# Nanobody interface with RNA polymerase subunit omega

The target is DNA-directed RNA polymerase subunit omega from Bacilli.

Target sequence: MLYPSIDNLLLKIDSKYSLVTVAAKRARYMQLENDKGVLPSYQSDKFVGKALEEIHAGKLVLQNDDK

Starting nanobody (VHH), numbered sequentially: QVQLVESGGGPVEAGGSLRLSCAASGRTFSINAMAWFRQAPGKEREFLSVLFRSGRRPSIADSVKGRFTMSRDPAKITVYLQMNGLKPEDTAVYYCAATTRNLDWVIVTDDGFDDWGQGTQVTVSS

The two are predicted to dock like this:
Amino acid sequence: MLYPSIDNLLLKIDSKYSLVTVAAKRARYMQLENDKGVLPSYQSDKFVGKALEEIHAGKLVLQNDDK
Amino acid sequence: QVQLVESGGGPVEAGGSLRLSCAASGRTFSINAMAWFRQAPGKEREFLSVLFRSGRRPSIADSVKGRFTMSRDPAKITVYLQMNGLKPEDTAVYYCAATTRNLDWVIVTDDGFDDWGQGTQVTVSS
């Protein structure tokens, strides 16, 4: 994954574990539901990369993990 | 079925503050997240903030971060949007939205939310 950078994504999310987990869940949801995504275009051909782009753009928002 | 009713809108002078309320009724136990959106005339609906049922902190859109905050009452069926430093460009209809989807993420567009209020008008004069 060349884009978005992990450092830029951590500005949007509190934990790299939450980032990976939610990107995978969103990607699975997109695949299972034939969800075309919410951005006008994507750089990635892979659902996980698309989910990361959605997080970076502020369109995919995660529940905070404050435990 | 969840019904949402916004209140607290109205005219306000630039630099002023308003607090909007959104009261939920119906099957409120199934609400997983509540959000605020706004729509200015001739523009698309814009996401402002979201708060998950189990979450302690709202996620706030960059465009209003530092000026708007979101909170909820202890019963978690009423949410608030505190708007400070209001500008004429904040003039819009403000909508409350809710989703019952049991996910720890949400897409912050119209399609990401199942139930919507009728909206409350905020008009910021210069």

All structures and binding effects here are computed estimates that still need testing by experiment.

## CDR3 along the target's strand

The mutant with methionine in place of Arg56 and arginine in place of Val108, assessed against the target, shows a large predicted loss in affinity. In the parent, here the starting nanobody, Arg56 has no stable contact, while Val108 forms a backbone hydrogen bond with target Lys59 and rests against Lys59 and Val61. The mutant cannot be placed reliably, but a positive charge beside that lysine is a plausible cause.

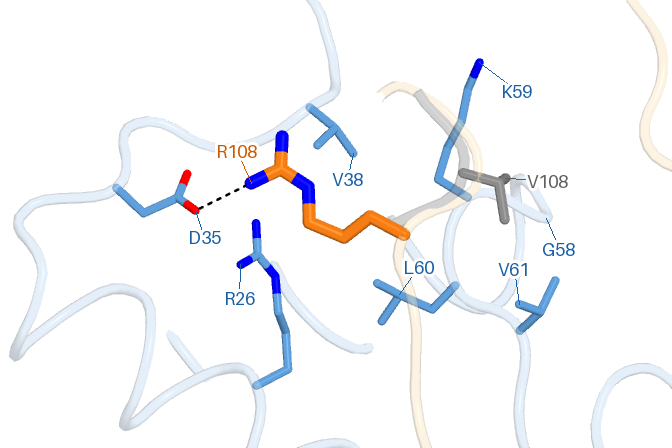
Arginine in place of Val108 near target Lys59 and Val61, with the old side chain gray, the new one orange and target residues blue. Here and below, any dashes link polar atoms that lie close in one sampled model; the description keeps to bonds found in a majority of the models.

Introduced into the parent, serine in place of Phe52, tyrosine in place of Ile107 and serine in place of Val108 produce a large loss in predicted binding. Phe52 normally covers target Val61, Leu62 and Gln63, and Ile107 fits against target Arg26, Val38 and Leu60. No dependable complex emerges, perhaps because the serines remove nonpolar surface while tyrosine adds bulk.

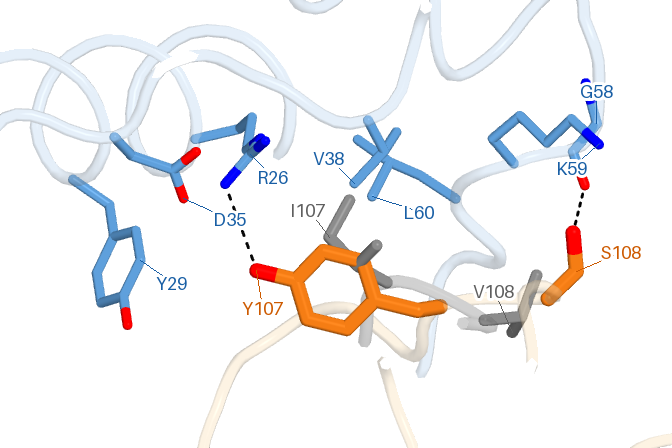
Tyrosine in place of Ile107 and serine in place of Val108, near target Arg26, Val38, Lys59 and Leu60.

Our model suggests that aspartate in place of Arg56, with tyrosine in place of Ile107, greatly hinders recognition of the target. The binding mode is again unresolved. Since Arg56 has no lasting partner in the parent, suspicion falls on the ring at 107.

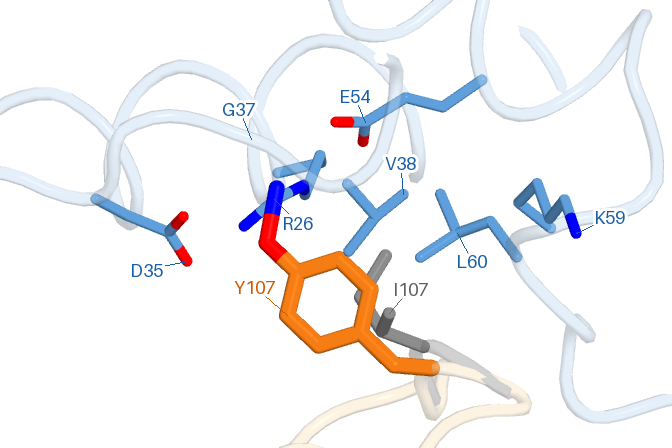
Tyrosine in place of Ile107, near target Arg26, Val38 and Leu60.

## CDR2 and the target's C-terminal loop

The predicted affinity conferred by serine in place of Gly55 and histidine in place of Leu103 exceeds that of the parent. Histidine settles against target Tyr29, which leucine only grazes, and ring-to-ring contact may suit that spot. Ser55 brushes target Gln63, Asn64 and Asp66, and neighboring Ser54 gains a hydrogen bond to Gln63. Either replacement could be responsible, and this mutant becomes the parent.

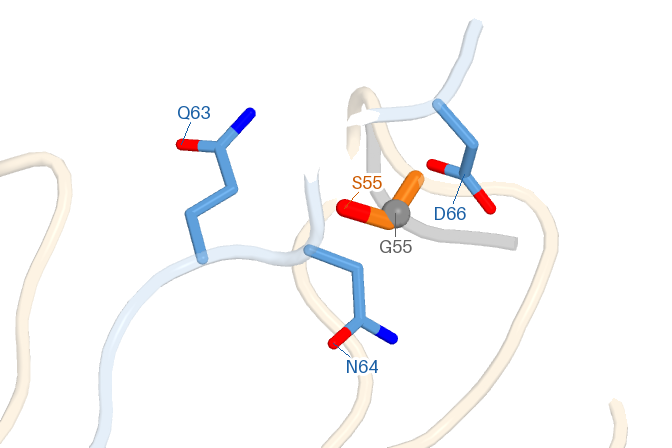
Serine in place of Gly55, near target Gln63, Asn64 and Asp66.

With threonine in place of Arg57 and glycine in place of Arg101, the next mutant shows essentially no change in computed affinity. Thr57 trades a salt bridge with target Asp66 for hydrogen bonds to it, possibly an even exchange. Position 101 has no regular contact either way. The parent stays.

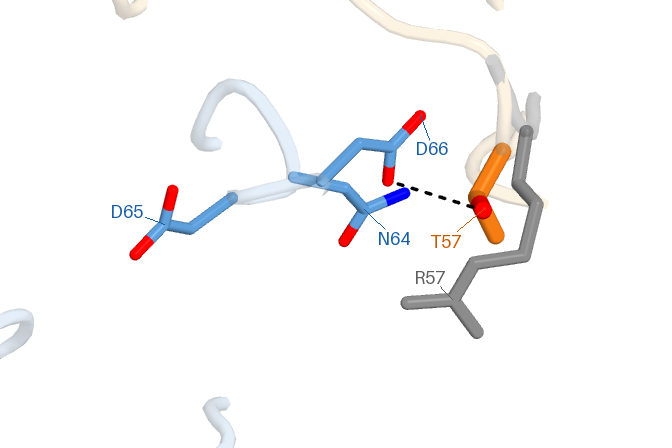
Threonine in place of Arg57, near target Asn64 and Asp66.

## CDR3 at Val38 and Leu60, and the flanking loops

Adding histidine in place of Phe52, histidine in place of Ile107 and isoleucine in place of Thr109 produces a large predicted loss in binding. Thr109 only skims target Lys59 in the parent, whereas the other two positions provide nonpolar packing. Polar rings may serve poorly there, though no reliable structure shows this.

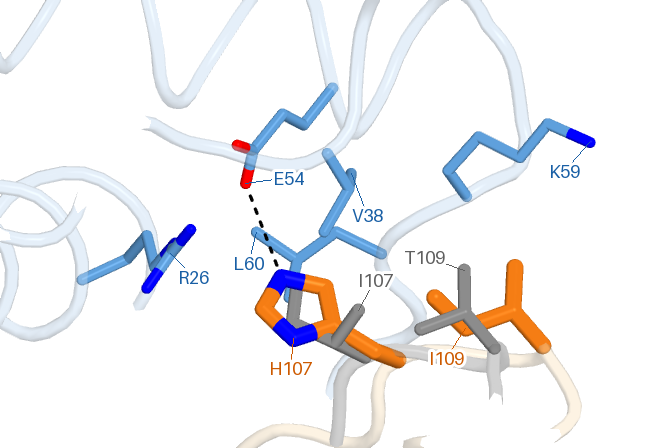
Histidine in place of Ile107 and isoleucine in place of Thr109, near target Val38, Lys59 and Leu60.

Modelling suggests that lysine in place of Arg56 and phenylalanine in place of Ile107 strongly hinder recognition. In this parent, Arg56 lies against target Lys67 and hydrogen-bonds to its backbone. The mutant's position is uncertain, but even a nonpolar ring at 107 accompanies a loss, which hints at limited room.

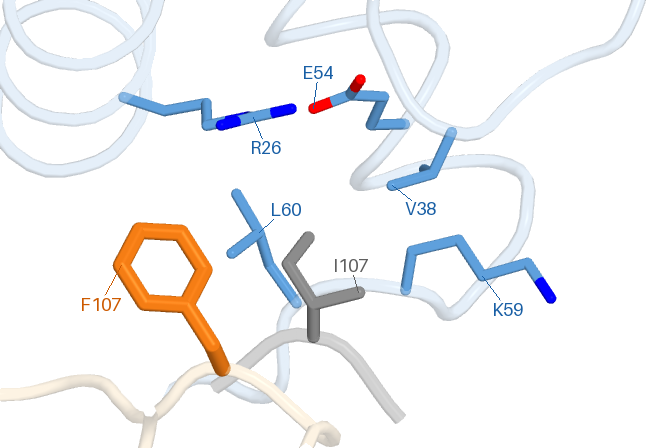
Phenylalanine in place of Ile107, near target Arg26, Val38 and Leu60.

The affinity expected from valine in place of Ala33 and threonine in place of Arg57 exceeds the parent's. Thr57 keeps the backbone hydrogen bond to target Asn64 and again swaps the Asp66 salt bridge for a hydrogen bond. Val33 has no consistent target contact, so the contacts do not explain why this pairing outperforms the earlier Thr57 mutant. Both replacements carry forward.

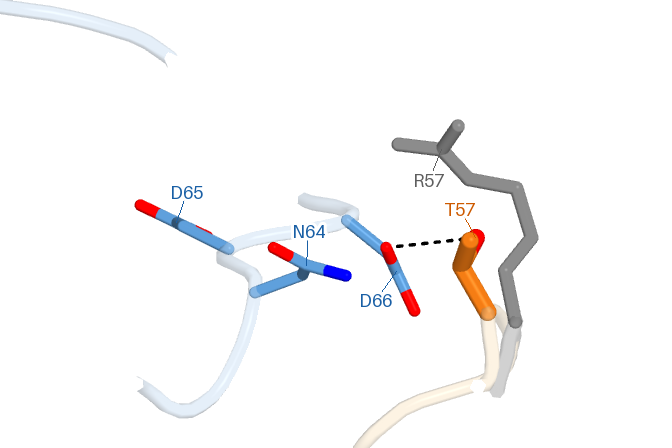
Threonine in place of Arg57, beside target Asn64, Asp65 and Asp66.

The mutant carrying alanine in place of Pro58, glutamate in place of Asp104 and proline in place of Ile107 shows a predicted gain in affinity. Glu104 keeps the salt bridge to target Lys25 and the backbone bond to Gln63, and now reaches Val22. Pro107 leaves target Arg26 but stays against Val38 and Leu60, where its compact ring may steady the loop. Position 58 remains peripheral.

Elsewhere, Phe47 gains contact with target Val61, Thr109 with Val38, and Thr57 adds a hydrogen bond to Asn64. The three replacements, whose contributions cannot be separated, enter the parent together.

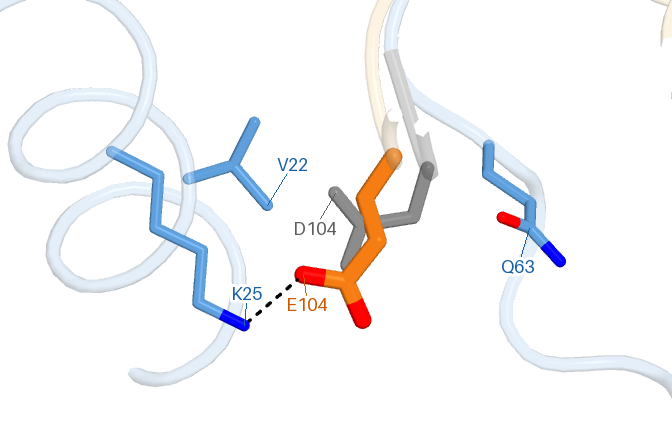
Glutamate in place of Asp104, near target Val22, Lys25 and Gln63.

## CDR2 around Gln63 and Asn64, with CDR3 alongside

Placed in this parent, valine in place of Ser54 and glutamate in place of Ala58 produce a large loss in modelled binding. Valine lacks the hydroxyl that bonds to target Gln63, and Glu58 finds no partner. Ser55 picks up a bond to Gln63, but Arg56 loses its bonds to target Asp66 and Phe47 leaves Val61, suggesting a wider shift.

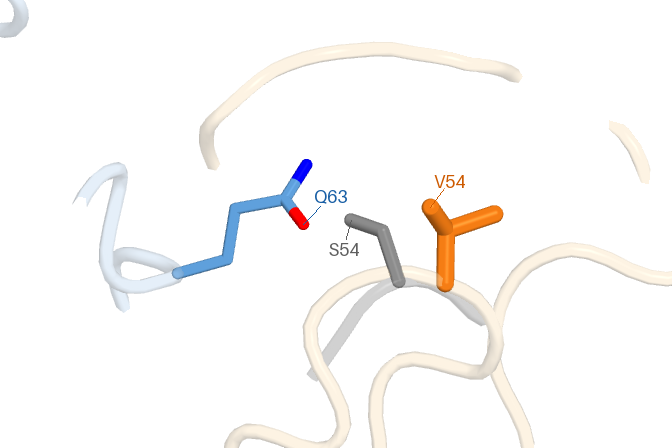
Valine in place of Ser54, beside target Gln63.

Our model suggests that alanine in place of Val33, alanine in place of Ser54 and arginine in place of Pro107 severely hinder recognition. Position 33 stays out of contact, and the Ser54 bond to target Gln63 disappears. Arg107 forms a salt bridge with target Asp35, but leaves Leu60 and approaches Arg26, where repulsion probably adds to the cost.

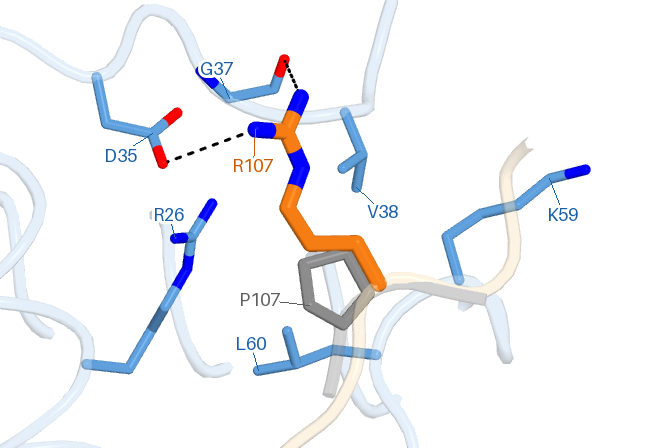
Arginine in place of Pro107, near target Arg26, Asp35, Val38 and Leu60.

The computed affinity conferred by glycine in place of Ser55, serine in place of Thr57 and aspartate in place of Glu104 trails that of the parent. Asp104 retains glutamate's contacts, so the trouble seems to lie in CDR2. Position 55 loses its bond to the backbone of target Asn64, and position 57 lets go of both Asn64 and Asp66.

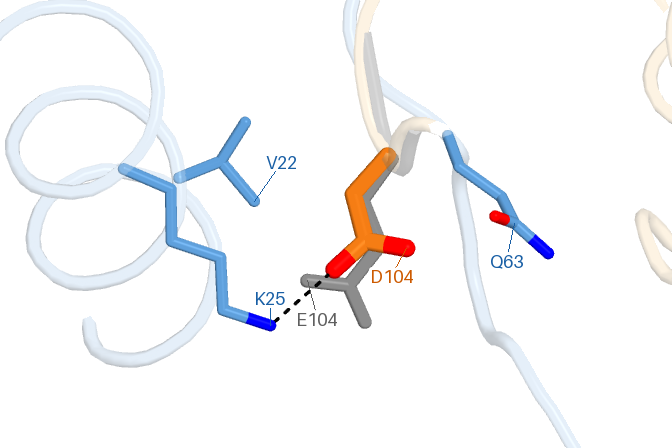
Aspartate in place of Glu104, near target Val22, Lys25 and Gln63.

## CDR3 backbone pairing and nearby side chains

The mutant with threonine in place of Pro107 and proline in place of Val108 shows a large predicted loss in affinity. Pro108 still touches target Lys59 and Val61, but it has no amide hydrogen to donate, and the backbone bond to Lys59 disappears. Thr107 loses target Leu60, while Val50 and Thr109 lose Val61 and Val38, respectively.

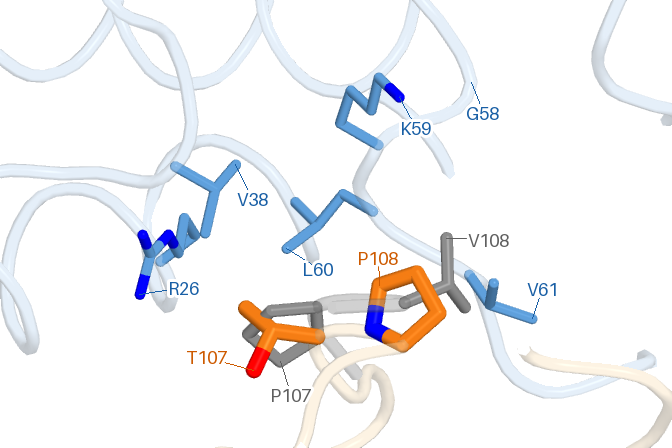
Threonine in place of Pro107 and proline in place of Val108, near target Val38, Lys59, Leu60 and Val61.

Introduced together, serine in place of Thr57, aspartate in place of Asn102 and aspartate in place of Glu104 produce little net change in predicted binding. Ser57 here keeps threonine's hydrogen bonds, Asp104 keeps the salt bridge to target Lys25, and position 102 stays out of contact. The earlier mutant with Ser57 and Asp104 also had Gly55, which suggests that Ser55 helps organize CDR2. The parent is retained.

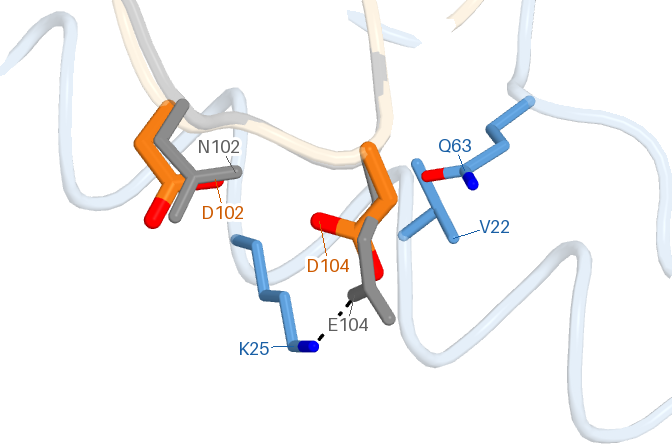
Aspartate in place of both Asn102 and Glu104, with target Val22, Lys25 and Gln63.

The model indicates that tryptophan in place of Ser54 and phenylalanine in place of Val108 greatly hinder recognition. No trustworthy arrangement is found. Large rings may crowd the sites where serine bonds to target Gln63 and valine lies along Lys59 and Val61.

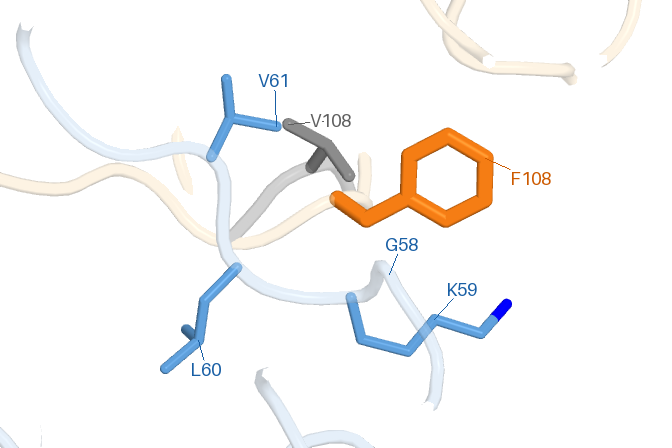
Phenylalanine in place of Val108, near target Lys59 and Val61.

## CDR2 at Val61 and Asp66

The predicted affinity conferred by glycine in place of Val50 and arginine in place of Thr57 falls far below the parent's. Arg57 forms salt bridges with target Asp14 and Asp66 but gives up the bonds to Asn64. Gly50 scarcely reaches target Val61, and Trp105 loses Leu60. The lost packing and hydrogen bonds appear to outweigh the new charge pairs.

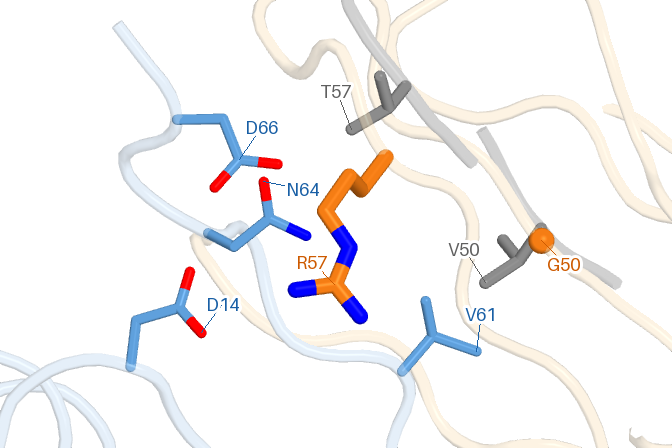
Glycine in place of Val50 and arginine in place of Thr57, near target Asp14, Val61, Asn64 and Asp66.

## The whole interface

The best design carries Val33, Ser55, Thr57, Ala58, His103, Glu104 and Pro107. It is predicted to bind far better than the starting nanobody, with a confidently modelled interface.

Final sequence: QVQLVESGGGPVEAGGSLRLSCAASGRTFSINVMAWFRQAPGKEREFLSVLFRSSRTASIADSVKGRFTMSRDPAKITVYLQMNGLKPEDTAVYYCAATTRNHEWVPVTDDGFDDWGQGTQVTVSS

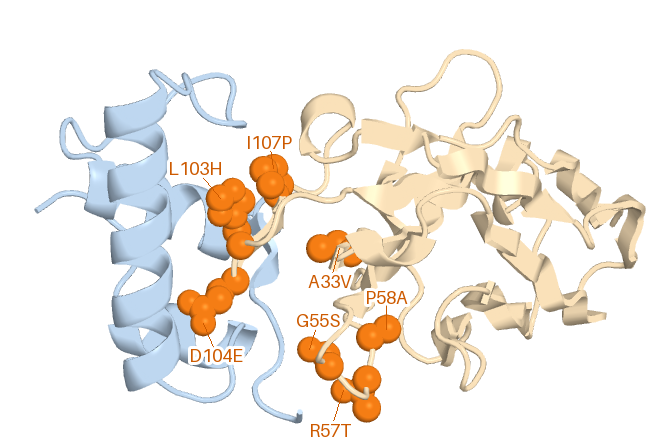
The final complex, with the target pale blue, the binder pale orange and side chains that differ from the start as orange spheres.

The predictions favor a CDR3 whose backbone at 104, 106 and 108 pairs with target Gln63, Val61 and Lys59. Around that pairing, they favor His103 against target Tyr29, either acidic residue at 104 for Lys25, and compact nonpolar residues at 107 and 108. Trp105, never varied, contacts target Val22, Arg26, Tyr29 and Leu60.

Outside CDR3, they favor nonpolar Phe47, Val50 and Phe52 over target residues 61 to 63, and small hydroxyl side chains at 54, 55 and 57 for target Gln63, Asn64 and Asp66. Arg56 also holds target Asp66, and framework Asp62 pairs with target Lys12.

Although every mutant combines replacements, the predictions argue against aromatic rings or arginine at 107 and 108, proline at 108, removing the hydroxyl at 54, and giving up nonpolar packing for extra salt bridges.